The target was aminoglycoside-2''-adenylyltransferase.

Target sequence: MSRKEVTTKEDIMTVIDILENAEITYWIDGGWGVDILAGKQTRDHRDIDINFDSRYTEKLLHILFEYGYEIDTDWKPVRMELYSEKYGYLDIHPFVLHEDGTAKQASLEGDWYQFDKDLFGSSVFEGRTIPCISVKGQKLFHSGYELRDKDRHDILILERMTE

Starting binder: RRKLTLEEMREVYRIVEAAAKEAFKNGELLSRNSPAIKAARAKMRRLANANGGGDDDDDDDDDDYDFLEFLMKPAIFRQLQELQQ

Structure prediction before any mutation:
């Protein structure tokens, strides 16, 4: 049986429920993050991407294992890629959160990327306020490189939004 | 293809980071078709296929997901943060 290559709206709402029931601070990132900002699903997505409070890494992994997720790639502390036959691919990105709303993320070189607080936001999706990377953050993450078709799709959506 | 270790990805990343720095210096977009990015992608594929004798020269857009997300975006993000300093 080939792997599940599409995460559905139901799949991401399950992941969100896991995070919120566990009281883990998180933000939806990536392609699903753009659709959450848009307030509706605009395309198919292979992966769910989340940024989360690194203090809860073990708690989150324990819960995700109970949902049938297994570690597919372990690049701690930079990120971990998980897979579930039922829910598909999930990428988790540990962030060190600061009280002032800024954050930092481990880099590939062993130092830190710094994140200002205005890169973190929220939007209404499926009648719920869901924390996600802000429009400003998403536009920044699409900068500086030649875009693929799905990136061009996402940037068109983002360009219609006010920050 | 096997997954690269974090250290193997760091080796590839250094090529990508240098390419991003050069693109920023020249006011250019980082392109998947630039020689440095092609070299980085080829190195990544060789490391992932350490026992393979076959040469896969065909450009396969399906490989761009991990390469784009894991290497190019962070390299560009680093350059953008340096401009804000």
């Amino acid at each position: 049986m080939s792997r599940k290559e599409v995460t559905t709206k139901e799949d991401i709402m399950t992941v969100i429920d896991i995070l919120e029931n566990a009281e883990i601070t998180y933000w939806i990132d990536g392609g699903w993050g753009v659709d959450i900002l848009a307030g509706k699903q605009t395309r198919d997505h292979r992966d769910i991407d989340i940024n989360f409070d690194s203090r809860y890494t073990e708690k989150l992994l324990h819960i995700l294992f109970e949902y049938g997720y297994e570690i597919d790639t372990d690049w701690k502390p930079v990120r971990m890629e998980l897979y579930s036959e039922k829910y598909g691919y999930l990428d988790i990105h540990p962030f060190v959160l600061h009280e002032d709303g800024t954050a930092k993320q481990a880099s590939l070189e062993g130092d830190w990327y710094q994140f200002d607080k205005d890169l973190f936001g929220s939007s209404v999706f499926e009648g719920r306020t869901i924390p996600c990377i802000s429009v400003k953050g998403q536009k920044l993450f699409h900068s500086g490189y030649e875009l693929r078709d799905k990136d061009r799709h996402d940037i068109l959506i983002l360009e219609r939004m006010t920050e | 293809r096997r997954k690269l270790t974090l250290e193997e990805m760091r080796e590839v990343y250094r090529i990508v980071e240098a390419a991003a720095k050069e693109a920023f210096k020249n006011g250019e977009l980082l392109s998947r078709n630039s020689p440095a990015i092609k070299a980085a992608r080829a190195k990544m594929r060789r490391l992932a296929n350490a026992n393979g004798g076959g040469d896969d020269d065909d450009d396969d857009d399906d490989d761009d997901y991990d390469f784009l997300e894991f290497l190019m975006k962070p390299a560009i993000f680093r350059q953008l943060q340096e401009l804000q300093q």

All structures and outcomes here were computed rather than measured, so every statement about binding is a prediction.

The first mutant changed the binder's tyrosine 65 to glutamine and lysine 73 to arginine, both in helix 3. Tyr65 had hydrogen-bonded to the target's Asp47, and Lys73 had rested against its Tyr145. Set against the starting template, this was predicted to be an equivalent binder and was not kept. Gln65 lost Asp47, while Arg73 added a hydrogen bond to Tyr145 and a salt bridge to target Asp151. Loss and gain may have cancelled.

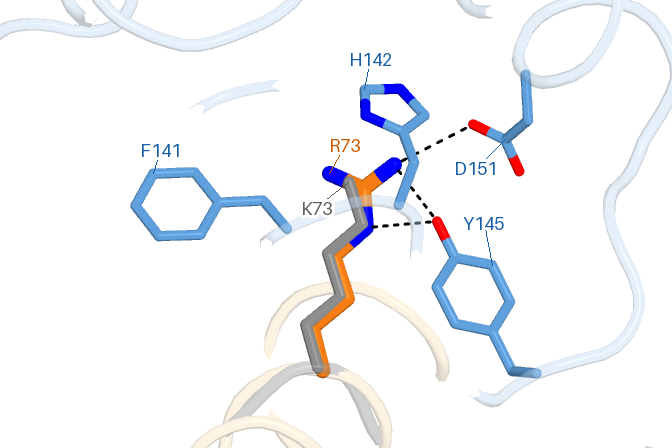
Lysine 73 to arginine near Tyr145 and Asp151, with the old side chain gray, the new one orange and target residues blue. In every panel, a dashed line is a polar contact in that particular model; the discussion ignores those that don't recur across predictions.

Next came arginine 10 to histidine, in helix 1, and leucine 30 to valine, in a loop. Arg10 had hydrogen-bonded to the backbone of target Leu108, and Leu30 had paired with the backbone of Gly144 and Glu146. The prediction was a regression from the template. Val30 kept its contacts, but His10 lost the hydrogen bond and binder Arg14 left target Glu109, suggesting a loosened helix 1.

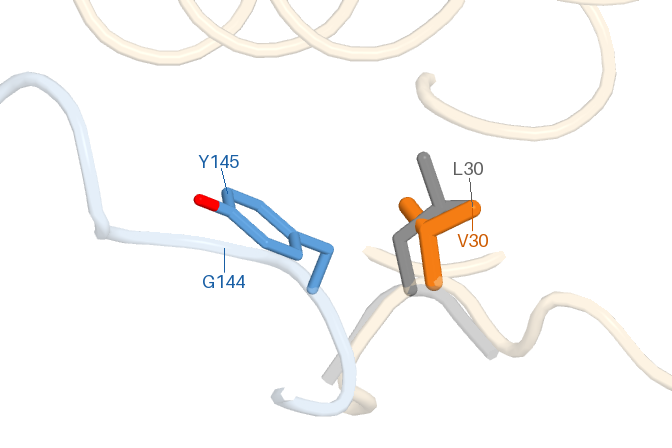
Leucine 30 to valine beside target Gly144 and Tyr145.

Tyrosine 65 to leucine was paired with leucine 80 to isoleucine. The old residues had touched target Asp47 and Leu140, respectively. In predicted binding, the advantage went to the mutant, which became the template. Ile80 stayed on Leu140 and Leu65 lay against target Arg148, while binder Asp62 and Asp66 gained salt bridges to Arg148 and Arg46. Better charge pairing may have helped, though neither swap was tested alone.

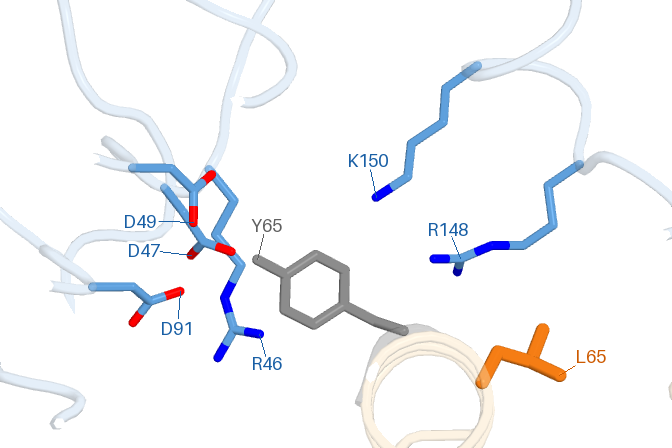
Tyrosine 65 to leucine near target Arg46, Asp47 and Arg148.

Glutamate 28 to histidine and leucine 71 to arginine altered residues that had only grazed target Gly144 and Leu108. The model indicated greatly impaired binding. Neither new side chain found a firm partner, and binder Asp62, Asp63 and Asp66 lost salt bridges to the target's arginines. Added positive charge may have disturbed that pairing.

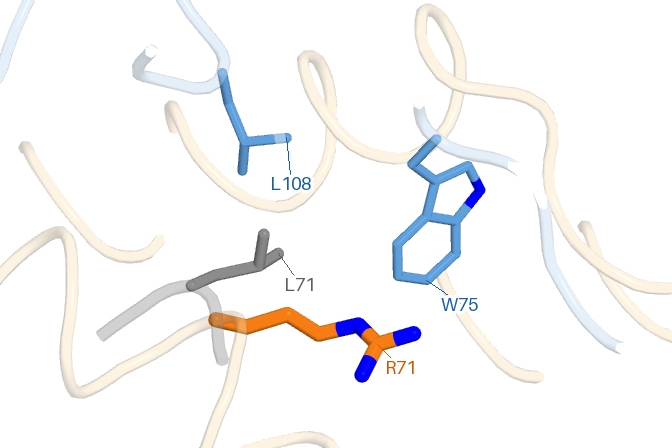
Leucine 71 to arginine near target Trp75 and Leu108.

Glutamate 69 to aspartate came with phenylalanine 77 to glutamate. Glu69 had touched target Tyr145 and formed a salt bridge with Arg148, while Phe77 had sat among Tyr113, Phe115, Leu140 and Phe141. Judged against the template, the predicted hold was looser. Asp69 lost the bridge, and Glu77 lost Leu140 and Phe141. Placing a charge in that hydrophobic patch was probably costly.

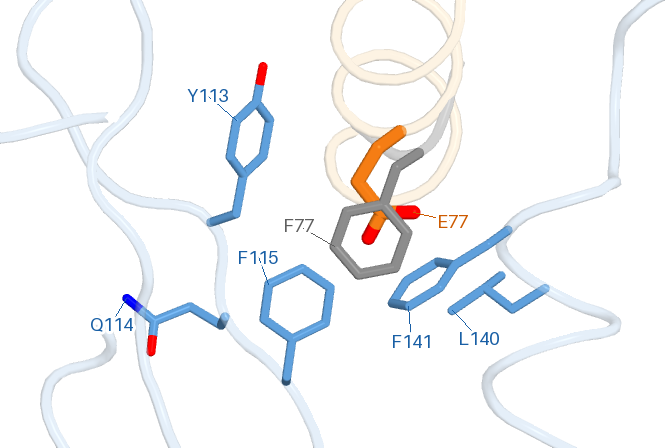
Phenylalanine 77 to glutamate among target Tyr113, Phe115, Leu140 and Phe141.

Methionine 72 to proline and glutamine 81 to methionine both fell in helix 3. Met72 had brushed target Tyr145, and Gln81 had hydrogen-bonded to the backbone of Gln114. The calculation suggested far poorer binding and could not place the binder reliably. Proline lacks the backbone NH a helix needs, and methionine cannot replace glutamine's hydrogen bond, so either could have contributed.

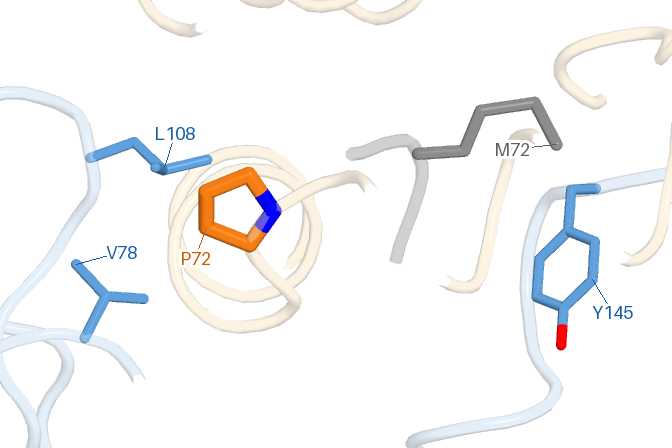
Methionine 72 to proline, laid onto the template's pose, near target Val78, Leu108 and Tyr145.

Arginine 78 to glycine accompanied isoleucine 80 to leucine. Arg78 had formed salt bridges with target Glu109 and Asp111, bonded to Trp112's backbone and leaned on Tyr113, while Ile80 had touched Leu140. This mutant was predicted to be a weaker binder than the template. Leu80 kept its contact, but Gly78 lost nearly everything. Glycine probably both emptied the site and made the helix floppier.

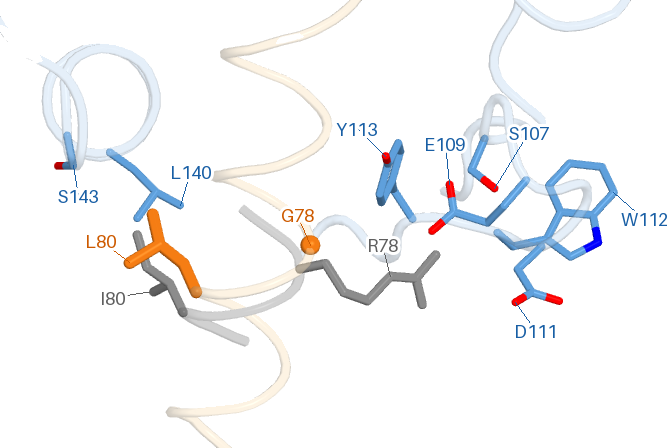
Arginine 78 to glycine and isoleucine 80 to leucine near target Asp111, Tyr113 and Leu140.

Aspartate 62 to glutamate and proline 74 to lysine followed. Asp62 had paired with target Arg148, and Pro74 had rested on Tyr113. The result was a predicted improvement, and both swaps entered the template. Glu62 lost the salt bridge, but Lys74 hydrogen-bonded to target Gln105 and, through its own backbone, to Tyr113. Removing proline plausibly freed a backbone donor and steadied the helix.

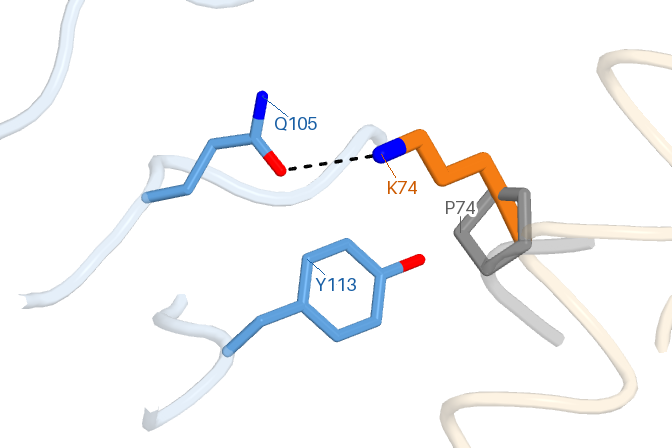
Proline 74 to lysine beside target Gln105 and Tyr113.

Another mutant combined lysine 3 to asparagine, leucine 6 to valine, glutamate 69 to tyrosine and lysine 74 to methionine. On the target, Lys3 had grazed Asp72 and Thr73, Leu6 had touched Trp75, Glu69 had paired with Arg148, and Lys74 had bonded to Gln105 and Tyr113. Predicted binding was a tie, so the template stood. Val6 left Trp75, but Asn3 and Tyr69 gained hydrogen bonds, perhaps compensating. Met74 lost Gln105 yet kept the backbone bond to Tyr113, hinting that lysine itself was dispensable.

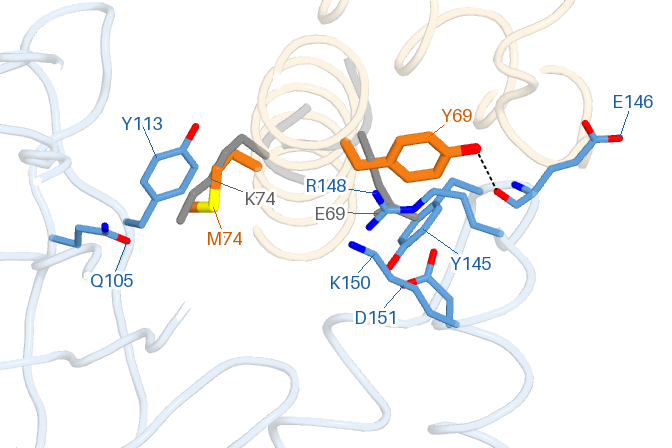
Glutamate 69 to tyrosine and lysine 74 to methionine near target Gln105, Tyr113, Tyr145 and Arg148.

Leucine 6 to histidine, methionine 9 to proline and arginine 14 to leucine, all in helix 1, joined glutamate 69 to aspartate. Leu6 and Met9 had covered target Trp75, while Arg14 and Glu69 had paired with Glu109 and Arg148. Modelled binding was severely impaired. Asp69 kept its bridge, but Leu14 could form none, His6 moved to target Lys76, and binder Leu4 and Lys74 lost backbone bonds. Pro9 kept its contacts but may have distorted the helix.

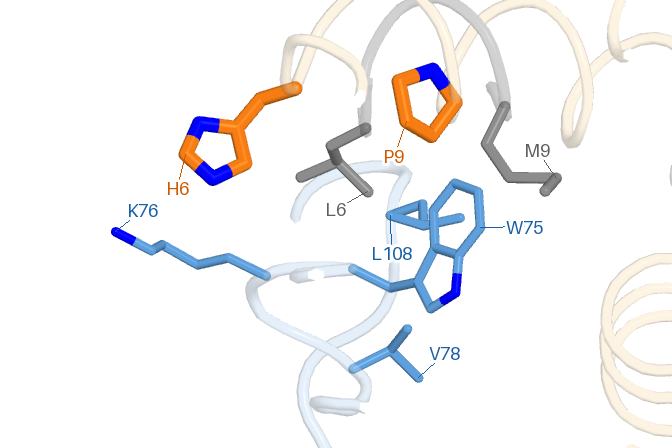
Leucine 6 to histidine and methionine 9 to proline near target Trp75, Lys76 and Leu108.

Phenylalanine 67 to asparagine was tried with lysine 73 to arginine. The old side chains had lain against target Trp75 and Tyr145. The predicted hold was neither firmer nor looser, and the template stayed. Asn67 still touched Trp75, so a ring seemed unnecessary there, and Arg73's new hydrogen bond to Tyr145 brought no evident benefit.

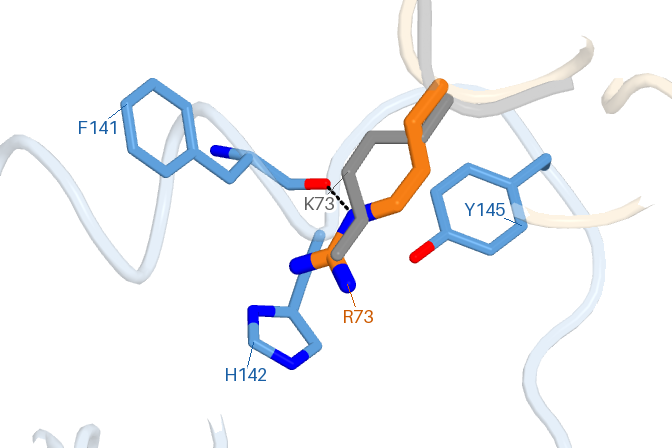
Lysine 73 to arginine near target Phe141, His142 and Tyr145.

Threonine 5 to tryptophan, methionine 72 to leucine, lysine 73 to arginine and isoleucine 80 to tyrosine came together. Thr5 had skimmed target Trp75, Met72 and Lys73 had touched Tyr145, and Ile80 had touched Leu140. The calculation pointed to poorer binding. Trp5 settled on Trp75 and Tyr80 spread to target Ser143 and Gly144, while Arg73 reached Asp151 but approached the like-charged Arg148. Crowding or repulsion may have outweighed the extra contacts.

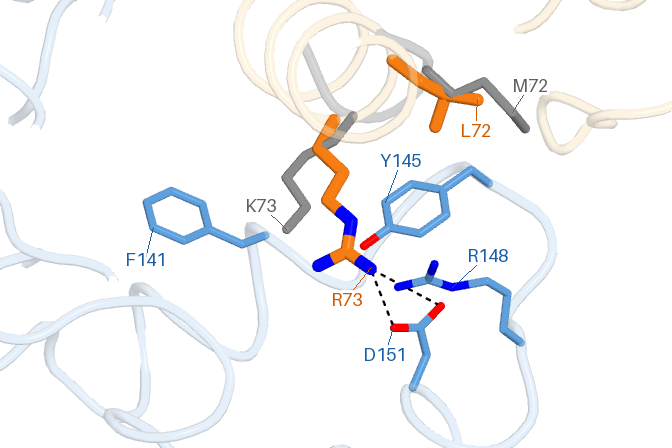
Lysine 73 to arginine and methionine 72 to leucine near target Tyr145, Arg148 and Asp151.

Glutamate 62 to valine, aspartate 63 to serine, glutamate 69 to aspartate and arginine 78 to tyrosine were then combined. Glu62 had made little contact, while Asp63, Glu69 and Arg78 had paired with target Arg46, Arg148 and Asp111. The mutant was predicted to bind about as well as the template and was set aside. Of those bridges, only position 69's survived. Tyr78 still leaned on target Tyr113, unlike the earlier glycine, suggesting that bulk mattered more than charge there.

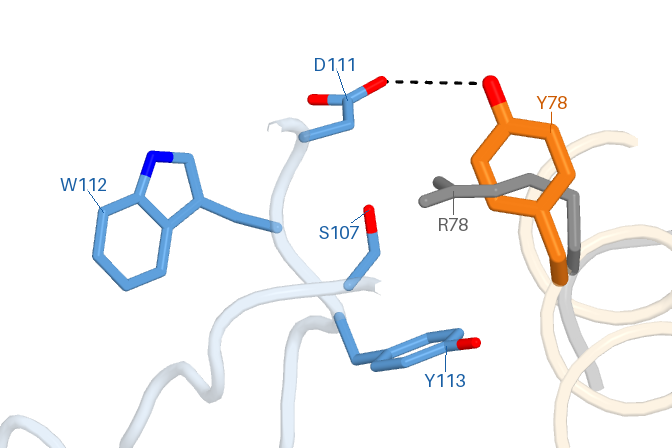
Arginine 78 to tyrosine near target Asp111, Trp112 and Tyr113.

Threonine 5 to leucine and leucine 6 to valine accompanied leucine 30 to histidine and arginine 32 to lysine. The first pair had bordered target Trp75, Leu30 had rested on Tyr145, and Arg32 had lightly touched Glu146 through Arg148. The prediction was a large regression. His30 kept its backbone bonds but left Tyr145, and binder Ser31 lost its bond to Glu146. Since Val6 had been tolerated earlier, disruption of this loop seemed a likelier cause.

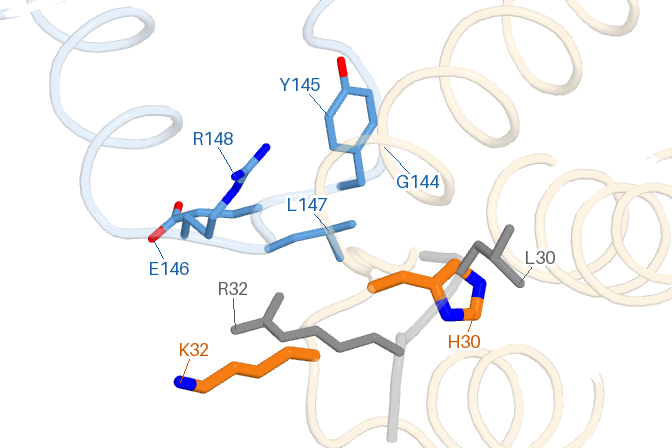
Leucine 30 to histidine and arginine 32 to lysine along target Gly144 through Arg148.

Serine 34 to aspartate changed a loop residue with no lasting target contact, while lysine 73 to arginine revisited the contact with target Tyr145. Predicted binding was level with the template, which was retained. Asp34 found no partner, and Arg73's added contacts with Phe141 and Tyr145 apparently counted for little.

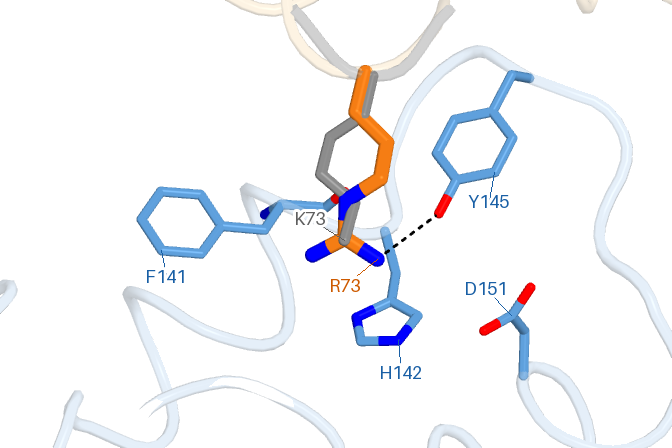
Lysine 73 to arginine beside target Phe141 and Tyr145.

Glutamate 28 to valine, phenylalanine 67 to asparagine, glutamate 69 to threonine and phenylalanine 77 to leucine formed the next mutant. On the target, Glu28 had grazed Gly144, Phe67 had touched Trp75, Glu69 had paired with Arg148 close to Asp151, and Phe77 had filled the hydrophobic patch. The model gave improved binding, and this became the template. Thr69 hydrogen-bonded to Arg148 without repelling Asp151, Leu77 kept most of the patch, and binder Arg32 gained bonds to Glu146. Val28 and Asn67 made little contact. Relieved repulsion may have helped, but no swap was isolated.

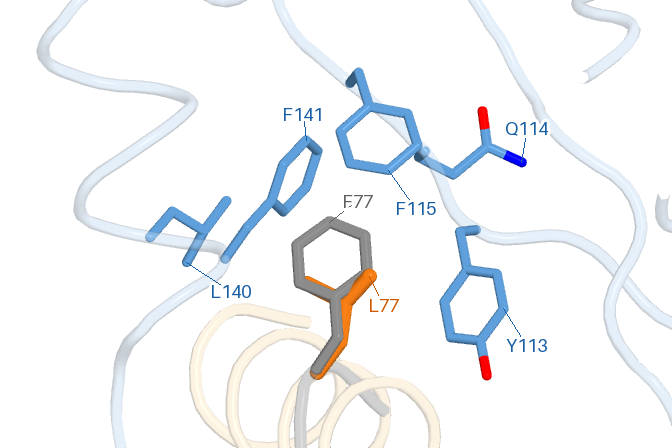
Phenylalanine 77 to leucine among target Tyr113, Phe115, Leu140 and Phe141.

Aspartate 59 to lysine came with lysine 73 to arginine. Asp59, in a loop, had lacked a steady partner, and Lys73 had touched target Phe141 and Tyr145. The predicted hold matched the template's, so neither swap was kept. Arg73 preserved those contacts, and Lys59 formed a salt bridge with target Glu5, perhaps too exposed to matter.

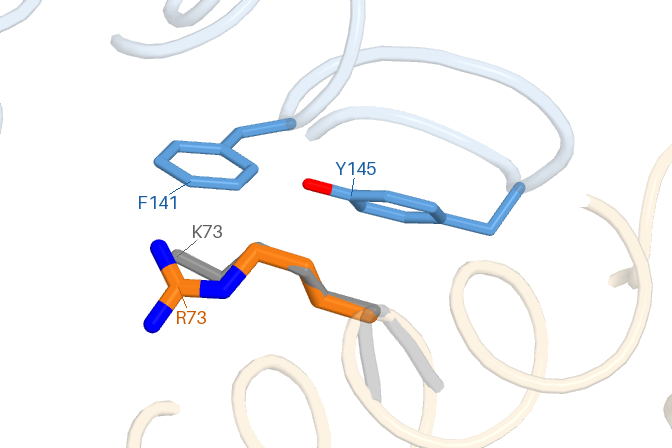
Lysine 73 to arginine with target Phe141 and Tyr145.

Methionine 44 to isoleucine, in helix 2 and without steady target contact, was also paired with lysine 73 to arginine, at target Phe141 and Tyr145. The calculation suggested unchanged binding, leaving the template in place. Ile44 stayed clear of the target, and Arg73 appeared simply to stand in for lysine.

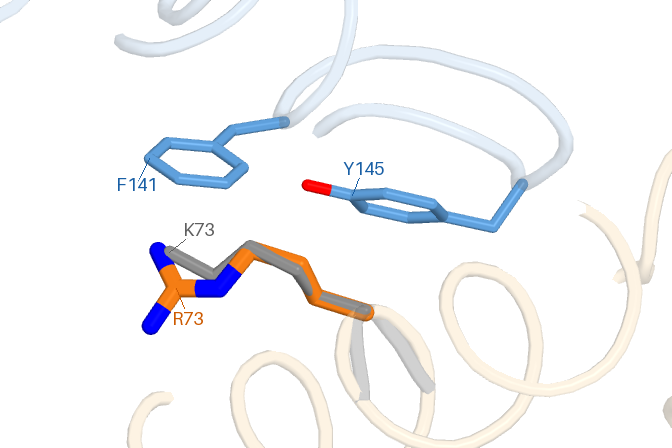
Lysine 73 to arginine against target Phe141 and Tyr145.

The best design carried Val28, Glu62, Leu65, Asn67, Thr69, Lys74, Leu77 and Ile80, and was predicted to bind far better than the start.

Final binder: RRKLTLEEMREVYRIVEAAAKEAFKNGVLLSRNSPAIKAARAKMRRLANANGGGDDDDDDDEDDLDNLTFLMKKAILRQIQELQQ

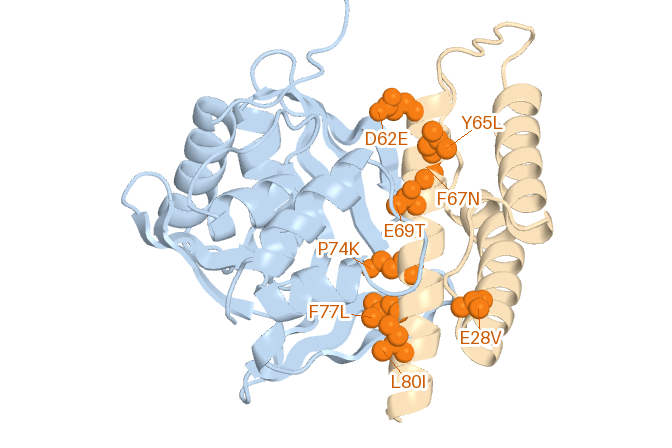
The final complex, with the target pale blue, the binder pale orange and side chains that differ from the start as orange spheres.

Overall, the predictions favored an intact helix 3 with hydrophobic side chains at binder positions 77 and 80, against target Tyr113, Phe115 and Leu140. They favored a free backbone NH at 74 and a substantial side chain at 78, both facing Tyr113, with Gln81 bonded to the target's backbone nearby. Lysine or arginine served at 73, beside Tyr145. Acidic residues at 63 and 66 complemented target Arg46, Arg148 and Lys150, while the best design used neutral threonine at 69, near Asp151.

Elsewhere, the favored designs kept Leu30 and its loop along target Gly144 through Glu146, hydrophobic residues at 6 and 9 by Trp75, and arginines at 10 and 14 by Leu108 and Glu109. The changes to avoid, each seen only alongside other swaps, were new helical prolines, glycine at 78, a negative charge at 77, arginine at 71 and histidine at 30. Extra contacts alone did not reliably improve predicted binding.